The target is a cupin type-2 domain-containing protein from Acidobacteriota, and the binder is a 70-residue minibinder.

Target sequence: MHRASAREDSIRAREKPASASWLPKPVLVLPLPKNLRKHMDYFFNWQQHTGSKPDKFYKTTLFQGAHLMVGLNCLEPGQTQSAHAHDGADKFYFVLAGSGTFTVGDEERPAEAGTVIAAPAGIRHGVTNSGTERLSLLVAIAPPPIR

Starting binder sequence: QQFSPQSRIAQAILRILRRPLRRLRRRARRRGDRRGVEVIDRLLYQVDYALDDGADDDEVRNALAAVLRQ

This is the structural model for those sequences.
């Protein structure tokens, strides 16, 4: 067979043949309106959203869409979120930093950073910061609470 | 004080409504009313979210409003 496959494997292929030659120039040069220069944030550094409260755990919402809410809970040593259940929503925690003791259903276990704790609809769950450092939890709930 | 007086009253109302809502859900389940169960599940979720240790005045108000619309 006489085929020279090296010629056909050249790097001349282009992924983006798009050209400005057929685009209307006035559309391409129009500046964005100032009120559109800042959209809602899509990127969150959780460490910039932490906080504390003296008499209950801190929580904040990072993002709430039509189908999902993502939040951050911060518990100082000894703080607790009492056991509860969500009959109409699935939830999980992801331990971002620190450690705590989690109740899920009839189980009670310690968990540290890197652990996902699932709380499907109807399953009791709670957490106590039994450690010595702030417990920081990413929280996801679907569907989100009504606003 | 964490909550306004209105929010504390609303939370008391929400606590009282939990049992009746669960009874209504049980009745809807027995009759096969899947949409009714879904609506009541959402209401119970809002109630419990507003009664959670970390709830605030806005969440309490939103939960009471959701229940009153039903």
């Amino acid at each position: 067979m006489h085929r020279a496959s090296a010629r056909e494997d050249s790097i001349r292929a282009r992924e983006k043949p798009a050209s400005a030659s057929w685009l209307p120039k006035p559309v391409l040069v129009l500046p964005l309106p100032k009120n559109l220069r800042k959209h809602m944030d899509y990127f969150f550094n959780w460490q910039q959203h932490t906080g504390s409260k003296p008499d209950k755990f801190y929580k904040t919402t990072l993002f709430q869409g039509a189908h999902l809410m993502v939040g951050l809970n911060c518990l100082e040593p000894g703080q607790t979120q009492s056991a509860h259940a969500h009959d109409g929503a699935d939830k999980f925690y992801f331990v971002l930093a620190g450690s705590g003791t989690f109740t899920v259903g009839d189980e009670e276990r310690p968990a540290e950073a890197g652990t996902v704790i699932a709380a499907p609809a109807g399953i009791r769950h709670g957490v106590t910061n039994s450690g010595t450092e702030r417990l920081s939890l990413l929280v996801a709930i679907a569907p989100p609470p009504i606003r | 004080q964490q909550f306004s007086p209105q929010s504390r009253i609303a939370q008391a109302i929400l606590r009282i409504l939990r049992r009746p809502l669960r009874r209504l859900r049980r009745r809807a389940r027995r009759r096969g009313d899947r949409r009714g169960v879904e609506v009541i599940d959402r209401l119970l979720y809002q109630v419990d979210y507003a009664l959670d240790d970390g709830a605030d005045d806005d969440e309490v108000r939103n939960a009471l409003a959701a229940v009153l619309r039903q």

The structures here are computed, and so are the verdicts on binding: they express predicted interface quality, and no experiment stands behind them.

Sort Y49I, a substitution in the binder's helix 2, into one of three bins: stronger binder, weaker binder, or no change.

No change, by prediction, so the template stays as it is. Tyr49 packs on target Pro145, and Ile49 does the same. Elsewhere, the binder's Gln2 no longer packs on target Lys56, while its Tyr45 loses a side-chain hydrogen bond to the backbone of target Pro143 and its packing on target Pro144. The likely reason for the even result is that isoleucine, like tyrosine, offers a bulky, largely nonpolar surface to the proline.

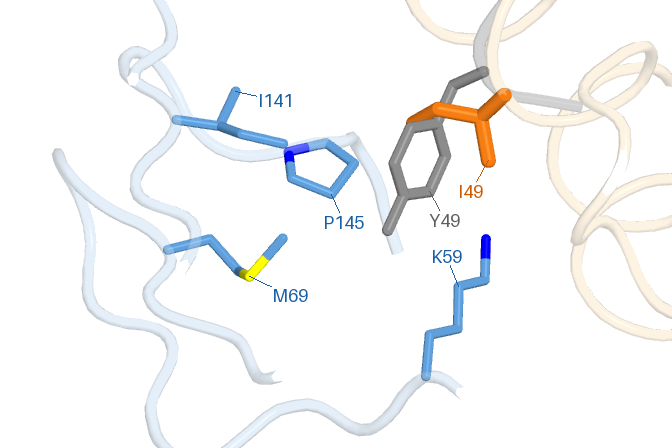
Close-up of Y49I, with the old side chain in gray, the new one in orange, and target residues Lys59, Met69, Ile141 and Pro145 in blue. The close-ups each come from a single predicted structure, whose polar contacts are dashed; the text counts only contacts that most of the models share.

Any predicted binding benefit from Q46Y/Y49V, two substitutions on helix 2?

None. The pair is a liability, with a predicted loss of binding, and the template is kept. In the template, Gln46 packs on target Pro145 and Ile146, and its side chain hydrogen-bonds to the backbone of Ile146. Tyr49 packs on Pro145. With both residues changed, the model cannot place either new side chain with confidence. Tyrosine is larger than glutamine and may not fit the same space, but the two changes come together, so the loss cannot be assigned to one of them.

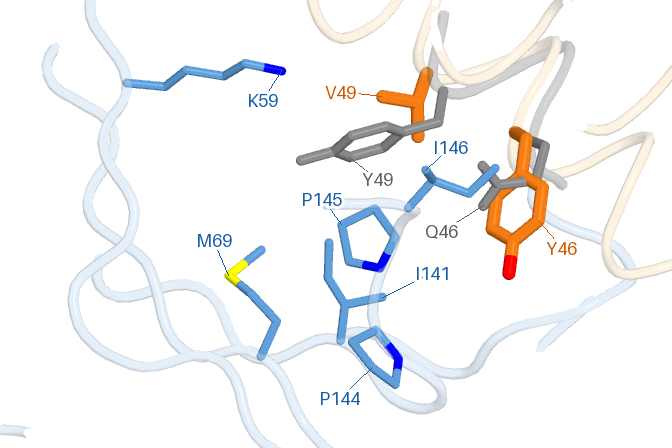
Close-up of Q46Y/Y49V with target residues Lys59, Met69, Ile141, Pro144, Pro145 and Ile146.

Is D53Y/A55Y, in the loop between helices 2 and 3, tolerated without loss of predicted affinity?

No, predicted affinity is lost, and the template does not change. Asp53 packs on target Phe57 and Ser82, and its side chain hydrogen-bonds to both the side chain and the backbone of Ser82. Ala55 contributes a hydrogen bond from its own backbone to target Lys56. Neither new tyrosine has a reliable modelled position. One plausible reason is that tyrosine cannot replace the compact, charged group of Asp53, although this design does not separate that change from the one at position 55.

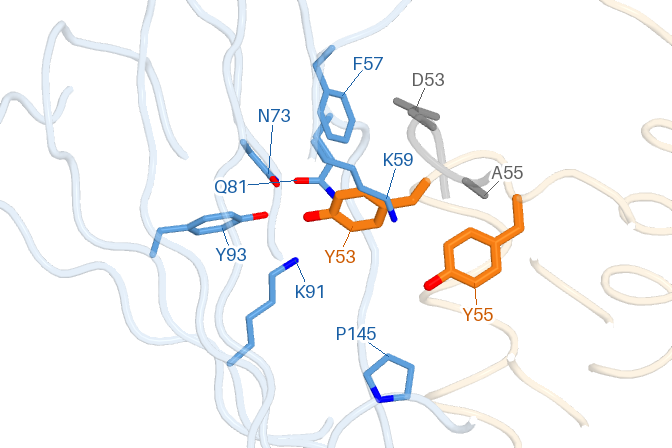
Close-up of D53Y/A55Y, the variant laid onto the earlier design's pose, with target residues Phe57, Lys59, Asn73, Gln81, Lys91, Tyr93 and Pro145.

Can I order Y45I/D53E, one substitution on helix 2 and one in the following loop, without worrying about losing binding?

Yes, binding should improve, according to the prediction, and this design becomes the new template. Tyr45 packs on target His86, Ala89, Ile141, Pro144 and Pro145, with a side-chain hydrogen bond to the backbone of Pro143. Ile45 gives up that bond and the contacts with His86 and Pro144, but it packs on Ala89, Ile141, Pro143 and Pro145. Glu53 keeps everything Asp53 does with Phe57 and Ser82, and adds packing on target Gln81.

Other contacts move too. The binder's Arg22 gains a salt bridge with target Asp87, and Arg42 gains packing on Pro144 and a hydrogen bond to the backbone of Pro145. In exchange, Gln2 loses its packing on Lys56, Gln46 its hydrogen bond to the backbone of Ile146, and Tyr49 its packing on Pro145. Glutamate keeps aspartate's charge with a longer reach, which may help, but the gain belongs to the pair and not to either change alone.

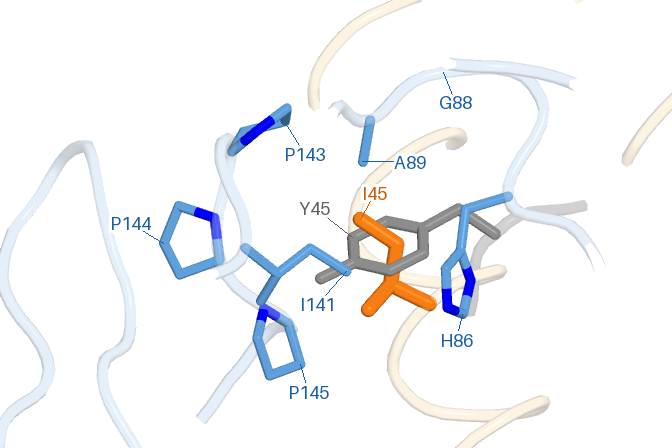
Close-up of the Y45I substitution with target residues His86, Gly88, Ala89, Ile141, Pro143, Pro144 and Pro145.

Sort I45G, at that same helix 2 position, into one of three bins: stronger binder, weaker binder, or no change.

Weaker binder, and by a large predicted margin, so Ile45 stays in the template. Ile45 packs on target Ala89, Ile141, Pro143 and Pro145. Gly45 has no confidently modelled place at the interface. Glycine has no side chain to fill this nonpolar patch, which probably accounts for much of the loss.

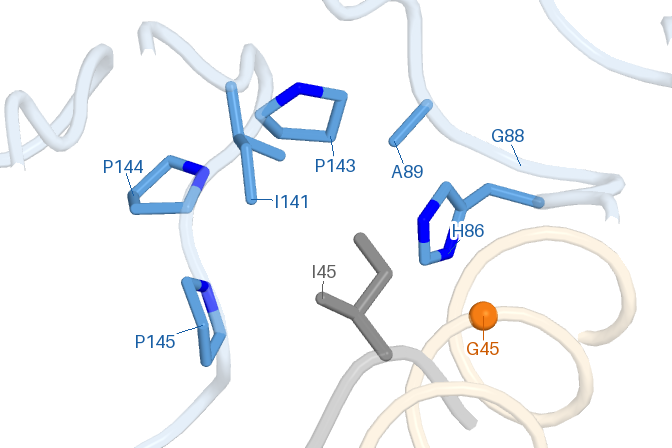
Close-up of I45G with target residues His86, Gly88, Ala89, Ile141, Pro143, Pro144 and Pro145.

Any predicted binding benefit from L43A on helix 2?

No benefit, no harm: the prediction is about level, and the template is retained. Leu43 packs on target Ile146, which the smaller Ala43 hardly reaches. Meanwhile the binder's Gln46 regains a side-chain hydrogen bond to the backbone of Ile146, Gln70 packs on Ile146, and Ala66 packs on target Arg147. Arg22 loses its salt bridge with target Asp87. The new contacts around Ile146 may make up for the trimmed side chain.

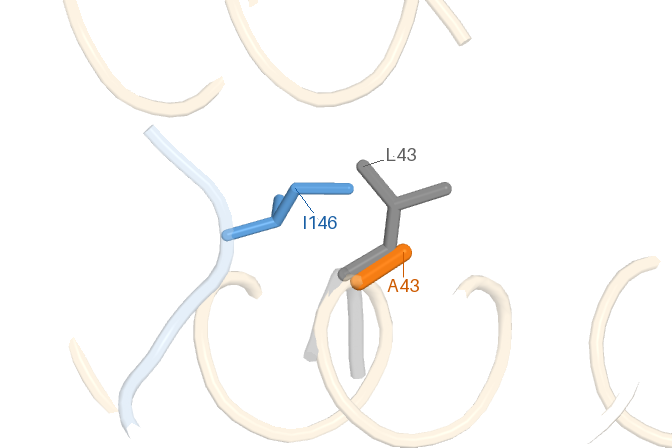
Close-up of L43A with target residue Ile146.

Is R25F/R69K, with one substitution on helix 1 and one on helix 3, tolerated without loss of predicted affinity?

No, predicted affinity falls far, and the template is unchanged. Arg25 forms a salt bridge with target Asp87, while Arg69 makes only slight contact with target Arg147. The model gives no dependable position for Phe25 or Lys69. Phenylalanine has no charge with which to pair with Asp87, and lysine at least preserves the positive charge at position 69, so the first change is the more obvious suspect. Still, the two are not tested apart here.

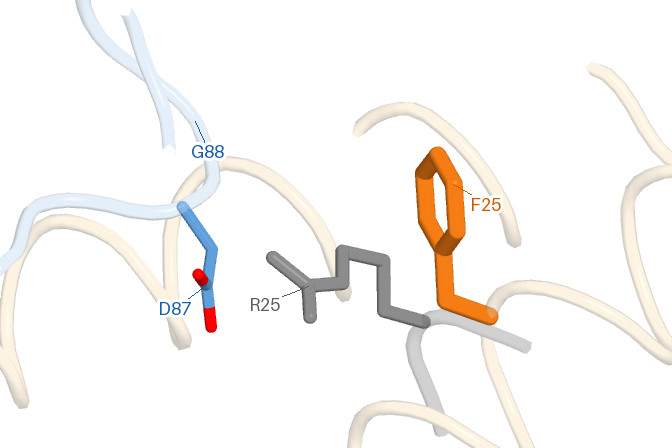
Close-up of the R25F substitution with target residues Asp87 and Gly88.

Can I order R42M, on helix 2, without worrying about losing binding?

No, binding likely drops, by this prediction, and the template keeps Arg42. That arginine packs on target Pro143, Pro144 and Ile146. Its side chain hydrogen-bonds to the backbones of Pro144 and Pro145, and its own backbone bonds to that of Ile146. Met42 holds no lasting contact with the target, and the whole binder shifts in the model.

After the shift, Ile45 trades target Ala89 for Gly88, and Gln46 gains side-chain hydrogen bonds to the backbones of Pro144 and Ile146. Arg25 loses its salt bridge with Asp87, and Asp41 its packing on Gly88. Methionine is long but uncharged and a poor hydrogen-bonding partner, so it probably cannot stand in for the arginine side chain.

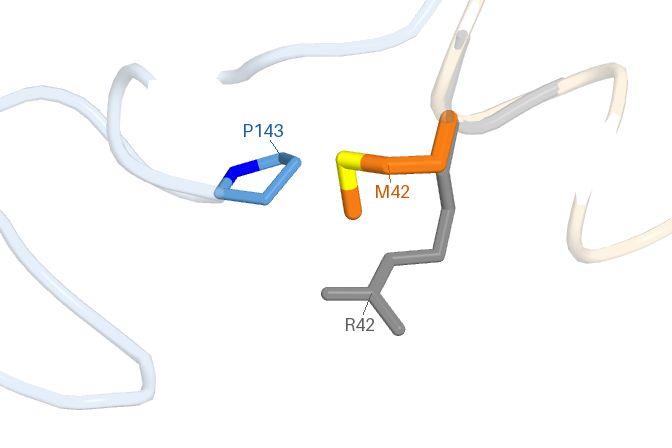
Close-up of R42M, the old binder laid onto the new pose, with target residue Pro143.

Sort G54E/E59D, one substitution in the loop and one on helix 3, into one of three bins: stronger binder, weaker binder, or no change.

Weaker binder, with a large predicted loss, and the template carries on without either change. Gly54 lies close to target Lys53, Lys56, Phe57 and Lys59 but makes little contact with them. Glu59 forms a salt bridge with target Lys59. Neither replacement has a trustworthy modelled position. A negative charge at position 54 might seem welcome among so many lysines, so charge alone does not explain the result. The loop may have little room for a side chain there, but the shorter Asp59 could also contribute.

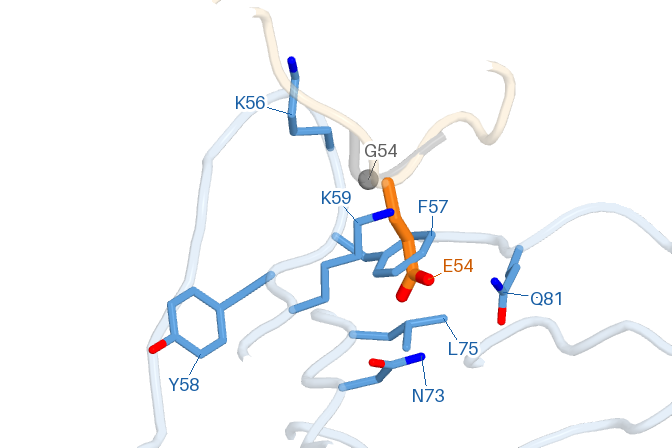
Close-up of the G54E substitution, the variant laid onto the earlier design's pose, with target residues Lys56, Phe57, Tyr58, Lys59, Asn73, Leu75 and Gln81.

Any predicted binding benefit from D56N, in the same loop?

None. It's a liability, with a plain predicted loss, and Asp56 remains in the template. Asp56 forms a salt bridge with target Lys53, whereas Asn56 keeps no stable contact with the target. The backbone of the binder's Gly54 picks up a hydrogen bond to Lys53, and Arg42 loses its packing on target Pro144. Asparagine is similar in size to aspartate but neutral, so the missing charge is the likeliest cause.

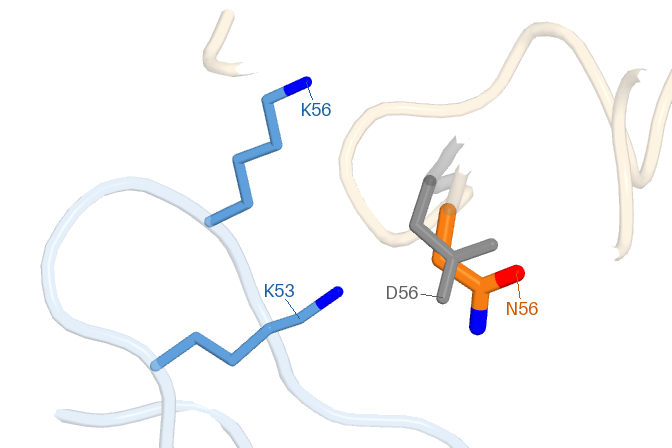
Close-up of D56N with target residues Lys53 and Lys56.

Is Y49R, on helix 2, tolerated without loss of predicted affinity?

Yes, and predicted affinity even improves, so Arg49 enters the template. In the current template, the backbone of Tyr49 hydrogen-bonds to target Lys59, and Arg49 keeps that bond. The arginine also packs on target Pro145, though its positive charge sits near that of Lys59, which should count against it. The extra packing may outweigh the repulsion, but these contacts alone do not fully explain the gain.

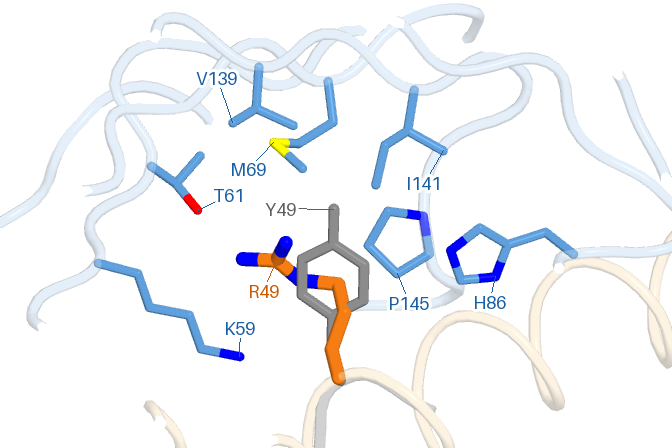
Close-up of Y49R with target residues Lys59, Thr61, Met69, His86, Val139, Ile141 and Pro145.

Can I order G54N, in the loop, without worrying about losing binding?

No, binding likely drops, and the predicted fall is large. The template holds on to Gly54. That glycine only grazes target Lys53, Lys56, Phe57 and Lys59, and Asn54 cannot be positioned with confidence. With so little contact to lose, the trouble may be the added side chain itself, which would also fit the poor prediction for the design containing G54E.

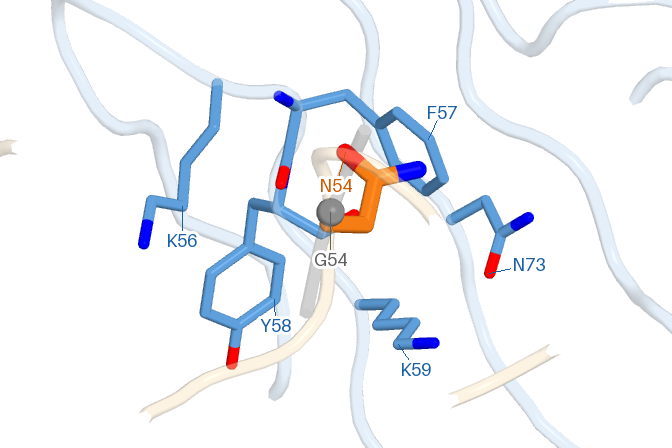
Close-up of G54N, the variant laid onto the earlier design's pose, with target residues Lys56, Phe57, Tyr58, Lys59 and Asn73.

Sort Q46L, on helix 2, into one of three bins: stronger binder, weaker binder, or no change.

Stronger binder, by prediction, and Leu46 joins the template. Gln46 packs on target Pro145 and Ile146, and Leu46 packs on the same two residues. Nearby, the binder's Arg49 gains packing on target Met69. Since the partners at position 46 are unchanged, the benefit probably comes from setting a nonpolar side chain, instead of a polar one, against a nonpolar surface.

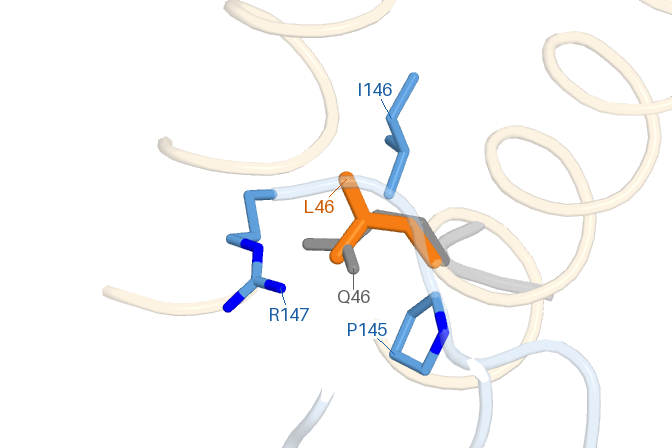
Close-up of Q46L with target residues Pro145, Ile146 and Arg147.

Any predicted binding benefit from R49P, on helix 2?

None. It's a serious liability in the prediction, and the template keeps Arg49. The backbone of Arg49 hydrogen-bonds to target Lys59, and its side chain packs on target Met69. Pro49 retains only a trace of contact with Lys59. The damage extends to the binder's Asp52, which loses its packing on target Phe57, its salt bridge with Lys59 and its hydrogen bond to Gln81.

Some contacts do appear: Ile45 packs on His86, Asp56 forms a salt bridge with Lys53, and Glu59 forms one with Lys56. They evidently do not compensate. Proline tends to disrupt helices, which likely explains why the harm spreads.

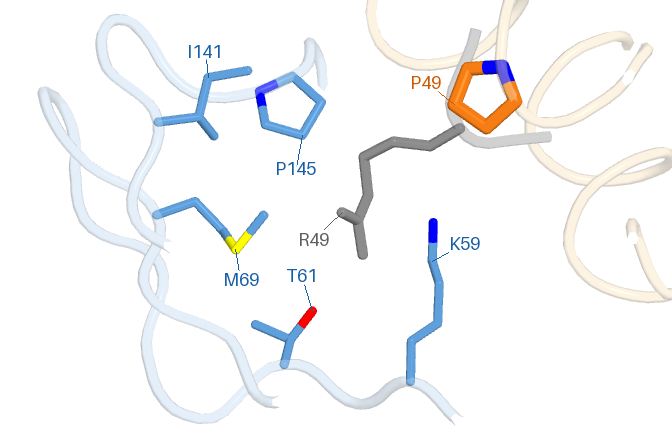
Close-up of R49P with target residues Lys59, Thr61, Met69, Ile141 and Pro145.

Is D52S/A66M, with one substitution in the loop and one on helix 3, tolerated without loss of predicted affinity?

No, predicted affinity is lost by a wide margin, and the template stands. Asp52 packs on target Phe57, forms a salt bridge with Lys59 and hydrogen-bonds to Gln81. Ala66 has only marginal contact with target Ile146. The model is unsure where both Ser52 and Met66 go. Serine has no charge to offer Lys59, which probably hurts, but the larger Met66 may do harm as well, and nothing here tells them apart.

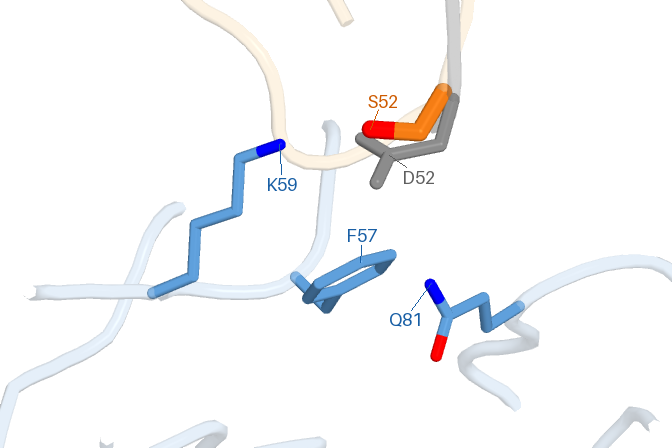
Close-up of the D52S substitution, the variant laid onto the earlier design's pose, with target residues Phe57, Lys59 and Gln81.

Can I order R42Q/L43N, neighbouring substitutions on helix 2, without worrying about losing binding?

No, binding likely drops, and steeply by prediction, so neither change is kept. Arg42 packs on target Pro143, Pro144, Pro145 and Ile146. Its side chain hydrogen-bonds to the backbones of Pro144 and Pro145, and its backbone to that of Ile146. Leu43 packs on Ile146. Neither Gln42 nor Asn43 has a settled modelled position. Glutamine is polar but shorter than arginine and uncharged, so it may not span the same contacts. Asn43 also puts a polar group against Ile146, and the shares of the two remain unknown.

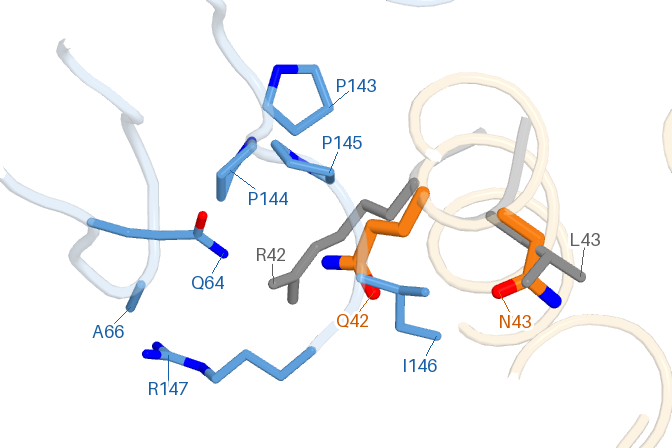
Close-up of R42Q/L43N, the variant laid onto the earlier design's pose, with target residues Gln64, Ala66, Pro143, Pro144, Pro145, Ile146 and Arg147.

Sort R49N, on helix 2, into one of three bins: stronger binder, weaker binder, or no change.

No change, by prediction, and Arg49 stays in the template. Asn49 keeps the backbone hydrogen bond to target Lys59 but loses the packing on target Met69. It also removes the positive charge that sits close to Lys59. Less packing and less repulsion may roughly cancel.

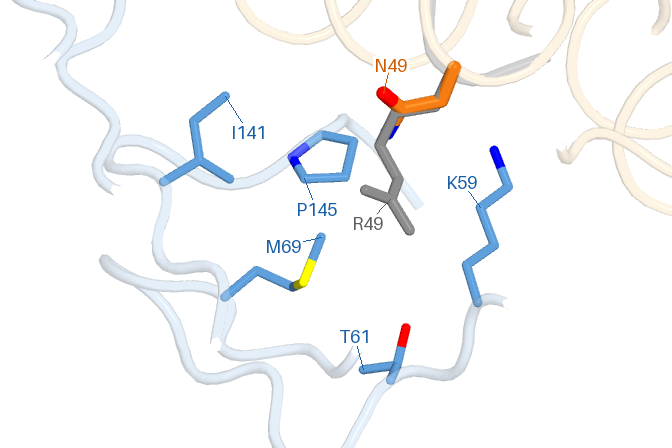
Close-up of R49N with target residues Lys59, Thr61, Met69, Ile141 and Pro145.

The best design overall is therefore the template that carries Y45I, D53E, Y49R and Q46L, and it is predicted to bind far better than the starting design.

Final binder sequence: QQFSPQSRIAQAILRILRRPLRRLRRRARRRGDRRGVEVIDRLLILVDRALDEGADDDEVRNALAAVLRQ

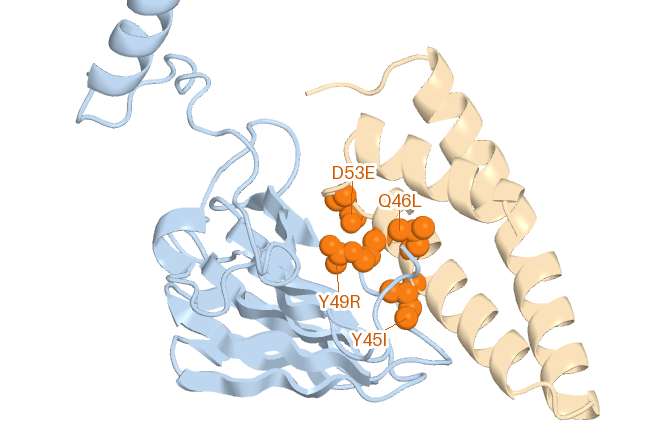
The whole final complex, with the target in pale blue, the binder in pale orange, and the side chains that differ from the start shown as orange spheres.

What does this target want from a binder? On helix 2, the predictions favor nonpolar side chains facing the target's nonpolar patch. Ile45 suits Ala89, Ile141, Pro143 and Pro145, and glycine there is to be avoided. Leu46 suits Pro145 and Ile146, while tyrosine at 46 looks doubtful, having been tried only alongside another change. Position 43 also faces Ile146, yet it tolerates alanine.

Arg42 appears central, joining packing with hydrogen bonds to the target's backbone. Methionine weakens the prediction, and glutamine does poorly in a paired design. Position 49 is more forgiving: arginine is predicted to beat tyrosine, and asparagine matches arginine, but proline should be kept out.

In the loop, acidic side chains suit the target's lysines and polar residues. Asp52 meets Lys59 and Gln81, and Glu53 meets Ser82 and Gln81. Asp56 is favored over asparagine, although its salt bridge with Lys53 is not among the final design's main contacts. Gly54 is best left as glycine. On helix 1, Arg22 and Arg25 both pair with target Asp87, and keeping the charge at 25 seems prudent, though its loss was tested only in a pair. On helix 3, Glu59 pairs with Lys59, and shortening it is likewise unproven as a cause of harm.